How does a small protein grip a surface that mixes acidic side chains with exposed aromatic and aliphatic ones? Polar groups need partners to replace the water they give up, while nonpolar groups need a close fit. That is the problem posed by this adhesin from Hyphomicrobiales, whose sequence here may represent a single domain.

Target: MSDIMKTAALALAVVAPVSAMAAQSSLDGVYAYYQANTAAEMDRGPRNDADCRKFLASGLYKRDESEHLKIVGDRWDDNQDVSDVTGNVELGQGRGNVTPFTINVESEAADGTGDGITPAKGTVTRNGKLAISITIEGGQGRRMLHYCKVD

Starting design, a helical minibinder of 92 residues: MIPELKEQVEKIIDKNGADMQKVILFHHIFKNVAGLGNKKAFEKRTSEVLKAIDEVIANPKSEETRRDAIKLKELFLRLVKEVEKEEEARRQ

Folding the sequences together gives this model.
Amino acid sequence: MSDIMKTAALALAVVAPVSAMAAQSSLDGVYAYYQANTAAEMDRGPRNDADCRKFLASGLYKRDESEHLKIVGDRWDDNQDVSDVTGNVELGQGRGNVTPFTINVESEAADGTGDGITPAKGTVTRNGKLAISITIEGGQGRRMLHYCKVD
Amino acid sequence: MIPELKEQVEKIIDKNGADMQKVILFHHIFKNVAGLGNKKAFEKRTSEVLKAIDEVIANPKSEETRRDAIKLKELFLRLVKEVEKEEEARRQ
């Protein structure tokens, strides 16, 4: 019986110490823009997968109305003419659950004359298998986008 | 002025919670584009917040929520004006 407790504790330690094991789960998927019932919860984003499951099961998520982000390999696409995160992404070396990235953001120019390409950098933070938060750094500051994997 | 207006807007939104659910969403998205210098994105997200507020005014859960939404609209319009002024100054 004591060996079972030692094994369980060791297994937990193996799961916990390096997010590189979580990086075996590709970011690939379709994500819905996170919603919650207060501004504070929206700003904080989903803390874990339970927050995502609550959002996705609520009336706040509607597949035909929610904004989605699609990730396939190095390609991120938020399906917006004026986009924060559509482009080809280069992931850097992660630390814990945070992975830095660079992107050339493809977005419609502000004056409507066509698509522009703007270099940016940021981080993607995995708060679980479903819950991610993306920061974009550039221009006048940092912006934060929160998503829940829907597939 | 802008930080104070942001705080007043958020206080009303949070007081009403789910009774202003679309306002919560679109205001959060508006905050992400305010200050980025993309006029088209700013105008789109501003319009979405105003529409969501107007929907609350038209069909509020309570009279208090309706009064709060009317006050919120006034505060939000002032916030938008101040952000536009700041963004215009940066382009100059």

Nothing was tested at the bench; all structures and effects on binding are a model's predictions. Mutations always refer to the binder, and each mutant is built from and compared with the running best, initially the starting design.

## H28Y

What does H28Y do in helix 2? Predicted binding is essentially unchanged, so histidine stays. Tyrosine still rests against the target's Y33, M42 and D43, but trades hydrogen bonds to Y33 and D43 for ones to the target's H146 and M144 backbone. The exchange apparently comes out even.

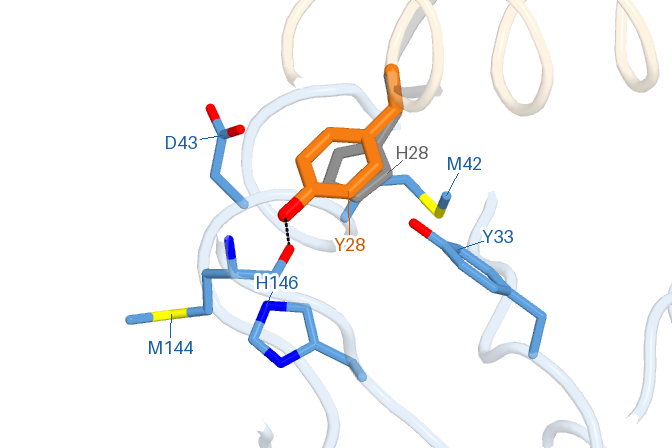
H28Y near the target's Y33, M42, D43, M144 and H146, with the old side chain gray, the new one orange and target residues blue. Only one of the repeated predictions is pictured each time, with dashes for its possible hydrogen bonds; a bond that most other predictions lack is treated as absent in the text.

## E7K+A41K

How does E7K+A41K fare? It brings a predicted gain and becomes the running best. Position 7, in helix 1, has no lasting target contact with either residue. In helix 3, A41 touched the target's V82, whereas K41 lies against its D81 and forms a salt bridge with its D84. Binder I29 picks up V82, while binder N38, K44 and R45 lose contacts. Added positive charge plausibly suits this acidic surface, but neither mutation can be credited alone.

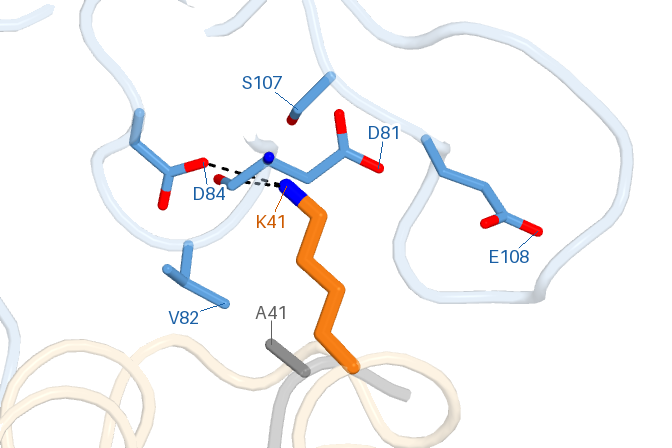
A41K beside the target's D81, V82, D84, S107 and E108.

## V33N+K41E

What follows from V33N+K41E? A large predicted loss, and the pair is dropped. Binder V33, in helix 2, only grazed the target's V82 and R143, while K41 paired with the target's D84. The mutant has no reliable placement. Repulsion between glutamate and the aspartates is plausible, though asparagine could also unsettle the helix.

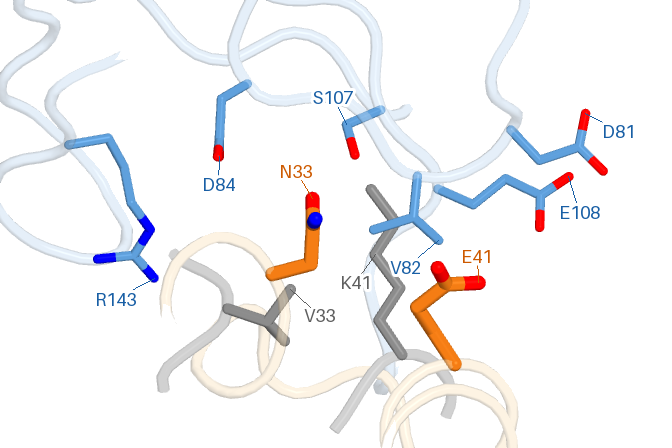
K41E and V33N with the target's D81, V82, D84, S107, E108 and R143.

## N32W

What is the effect of N32W in helix 2? It is predicted to impair binding severely and is discarded. Asparagine hydrogen-bonded to the target's Y33, touched its L145 and used its own backbone to bond with the target's R143. With tryptophan, no convincing complex emerges, perhaps because the rings cannot fit against these strands.

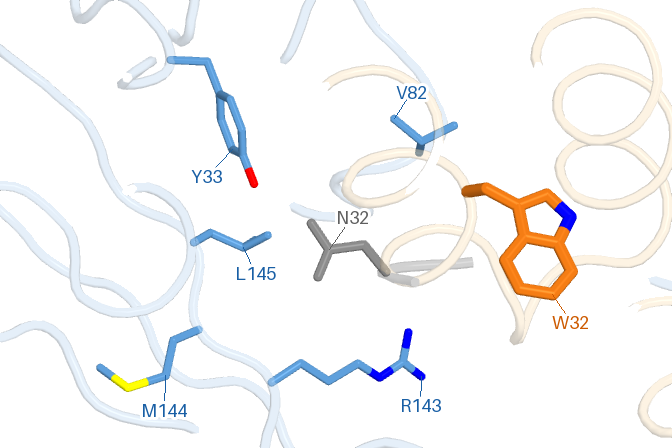
N32W, overlaid on the earlier pose, near the target's Y33, V82, R143, M144 and L145.

## N32Q

And N32Q at the same position? It is predicted to be harmless but no improvement, so asparagine remains. Glutamine keeps the contact with the target's L145 and loses the hydrogen bonds to Y33 and R143. Those bonds therefore seem dispensable, which points to bulk as tryptophan's problem.

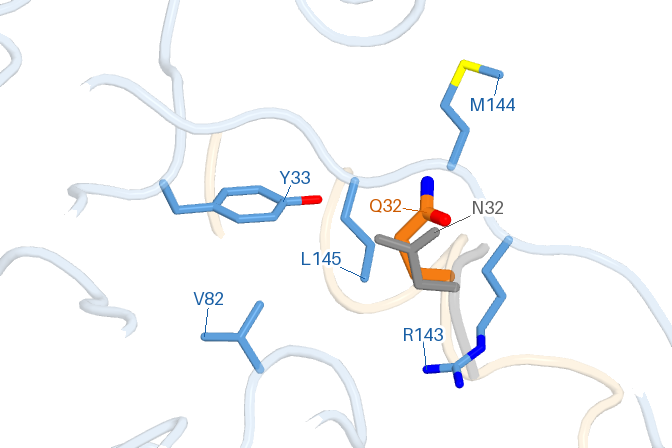
N32Q near the target's Y33, V82, R143, M144 and L145.

## K6R

Where does K6R, in helix 1, leave the design? It scores level with the running best and is not adopted. The charge is conserved, and neither side chain steadily touches the target. Binder E10 and D14 gain contacts with the target's A39 and T38, respectively, without evident benefit.

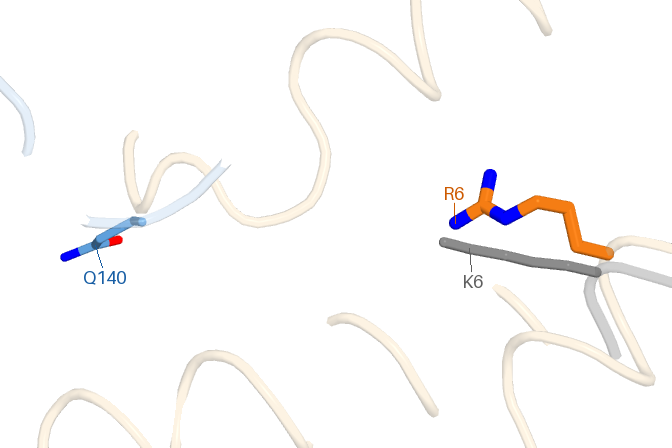
K6R shown with the target's Q140.

## Q21P

What happens with Q21P in helix 2? Predicted binding hardly moves, and glutamine is retained. It hydrogen-bonded to the target's A36 backbone and leaned on L60; proline merely brushes L60. Binder E10 and D14 again gain contacts. Proline often disrupts helices, but may be tolerated this near the start of one.

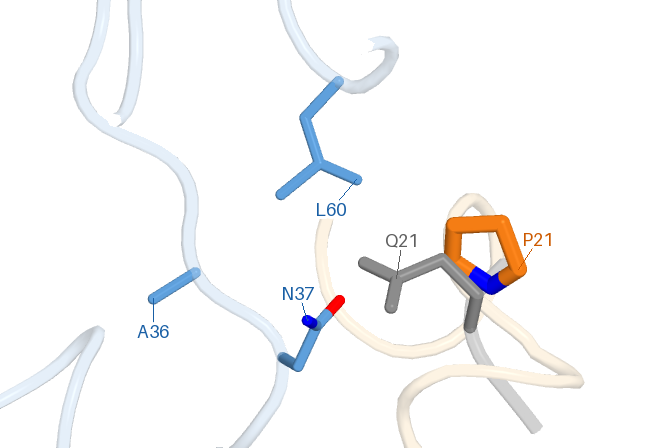
Q21P near the target's A36, N37 and L60.

## K41T

How does K41T compare? It is predicted to be neutral, so lysine stays. Threonine gives up the target's D81 and the D84 salt bridge and touches V82, which binder I29 releases. Binder N32 gains a hydrogen bond to the target's M144 backbone. The salt bridge thus appears optional and may not explain the gain from E7K+A41K.

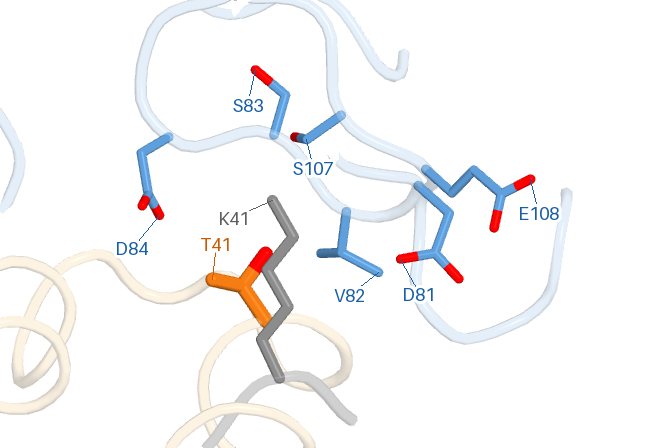
K41T beside the target's D81, V82, S83, D84, S107 and E108.

## H28S

What comes of H28S? It is predicted to improve binding and is carried forward. Serine preserves histidine's hydrogen bond to the target's Y33 and its contact with M42, but loses the bond to D43 and the packing against Y33. Binder K40 also stops packing against the target's E108. The contacts alone do not explain the gain; a smaller residue may let helix 2 settle more comfortably.

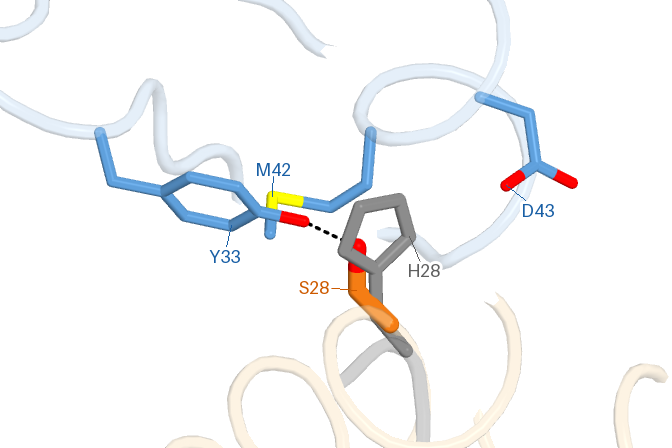
H28S near the target's Y33, M42 and D43.

## D14L

How does D14L in helix 1 turn out? It scores far below the running best and is set aside. Aspartate lay against the target's T38 and A39 and hydrogen-bonded to the A39 backbone. The mutant yields no trustworthy pose. Leucine's side chain cannot accept a hydrogen bond, so it may leave that backbone without a partner.

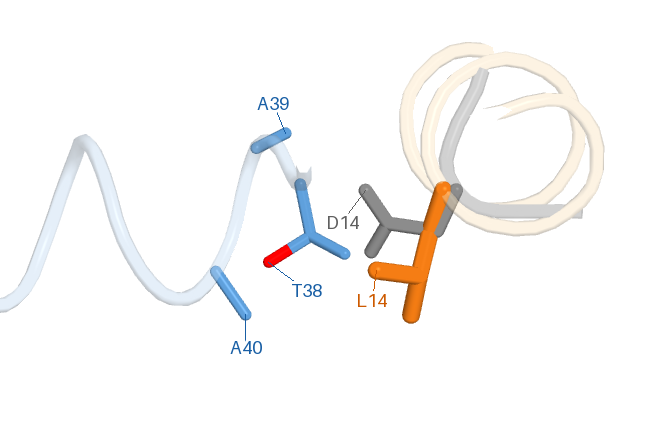
D14L, overlaid on the earlier pose, near the target's T38, A39 and A40.

## R45N

What does R45N do in helix 3? It is predicted to diminish binding, so arginine stays. Arginine reached the backbone of the target's D81 with a hydrogen bond, whereas the shorter, neutral asparagine scarcely meets that residue. A salt bridge between binder K41 and the target's D81 also disappears. Both reach and charge probably matter beside this loop.

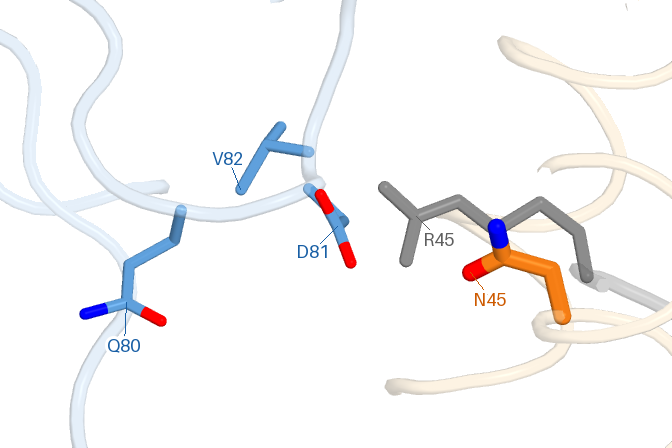
R45N near the target's Q80, D81 and V82.

## S28A

What is the result of S28A? A predicted loss, and serine is kept. Alanine still touches the target's M42 but cannot hydrogen-bond to its Y33. Since the two residues differ only by a hydroxyl, small size alone seems insufficient: the polar group probably contributes too.

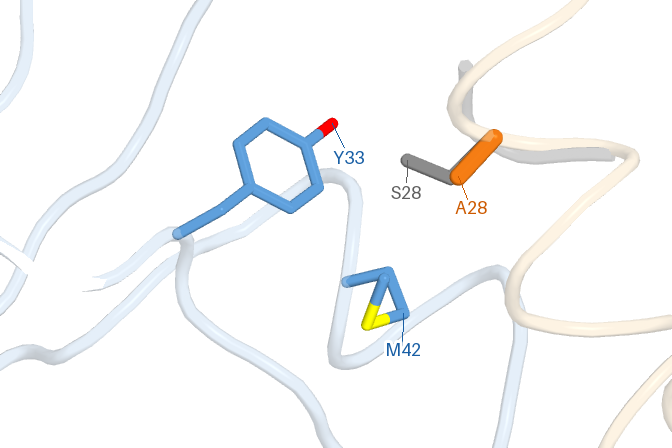
S28A near the target's Y33 and M42.

## I24R

How does I24R in helix 2 perform? It is predicted to boost binding and becomes the running best. Like isoleucine, arginine rests on the target's N37, T38 and M42, and it adds a hydrogen bond to the N37 backbone. Binder Q21 switches a hydrogen bond from the target's N37 to Q35, and binder D14 loses its packing on A39. Arginine's long stem likely preserves the fit while its polar tip satisfies the backbone.

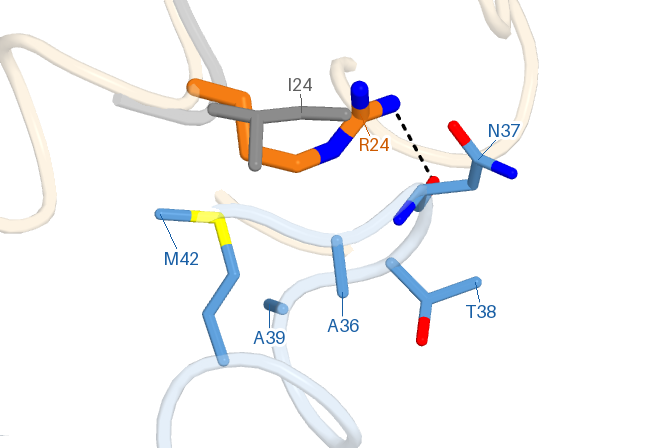
I24R near the target's A36, N37, T38, A39 and M42.

## D14E+L25Y

What about D14E+L25Y? The pair is predicted to be very harmful and is not kept. Binder D14 touched the target's T38 and bonded to its A39 backbone, while binder L25, in helix 2, nestled against the target's Y33 and Q35. The model cannot place the mutant with confidence. Both replacements are larger and either might spoil a close fit, but their effects cannot be separated.

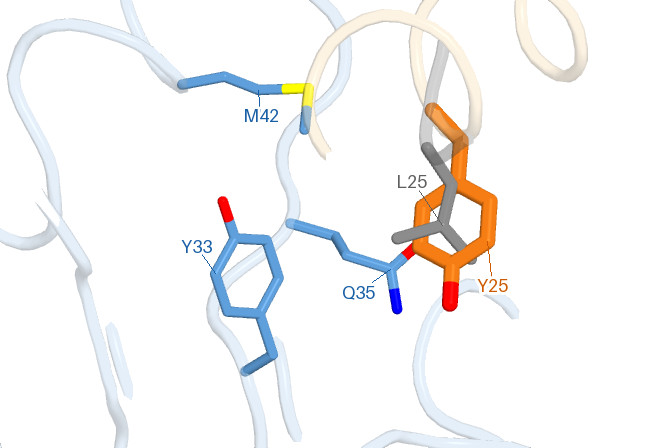
L25Y near the target's Y33, Q35 and M42.

## L36N+R90F

How does L36N+R90F compare? It gives a large predicted loss, leaving the running best unchanged. Binder L36, in the loop after helix 2, lay against the target's R143, while binder R90, in helix 4, only skimmed the target's Q140. No dependable complex is found. Losing leucine's nonpolar contact is a reasonable suspect, although R90F may share responsibility.

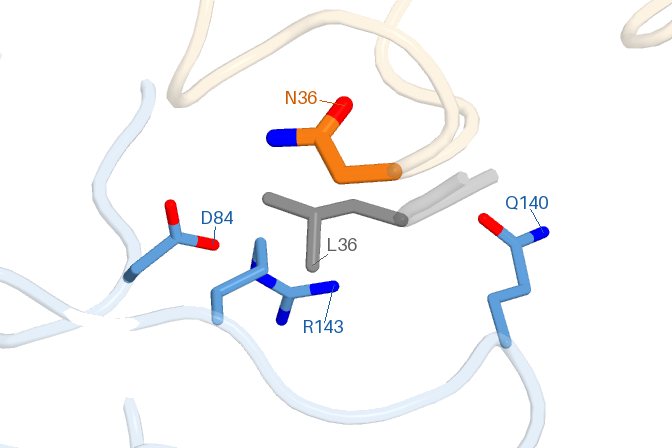
L36N near the target's D84, Q140 and R143.

## What this target wants

The best design overall carries E7K+I24R+H28S+A41K. It scores far above the start, and its interface is predicted with confidence.

Final design: MIPELKKQVEKIIDKNGADMQKVRLFHSIFKNVAGLGNKKKFEKRTSEVLKAIDEVIANPKSEETRRDAIKLKELFLRLVKEVEKEEEARRQ

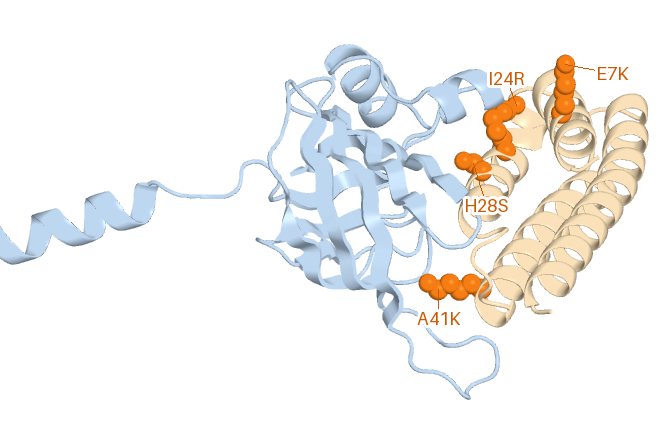
The final complex, with the target pale blue, the binder pale orange and side chains that differ from the start as orange spheres.

The predictions favor an interface centered on binder helix 2. Position 24 does well with arginine, which both packs and bonds to the target's N37 backbone. Position 28 prefers a small hydrogen-bonding side chain facing the target's Y33, and position 32 accepts either asparagine or glutamine. Binder L25 and I29 supply nonpolar packing around the target's Y33, L36 covers the target's R143, and K31 pairs with the target's D43, though none of these was changed alone.

On the flanks, the predictions favor aspartate at binder position 14, by the target's A39 backbone, and a long, basic residue at 45, by the target's D81. Position 41 accepts lysine or threonine, and positions 6 and 21 tolerate the replacements tried.

The predictions argue against leucine at 14, alanine at 28, tryptophan at 32 and asparagine at 45. An acid at 41, a larger residue at 14 or 25 and a polar one at 36 also warrant caution, though that evidence comes only from paired mutations.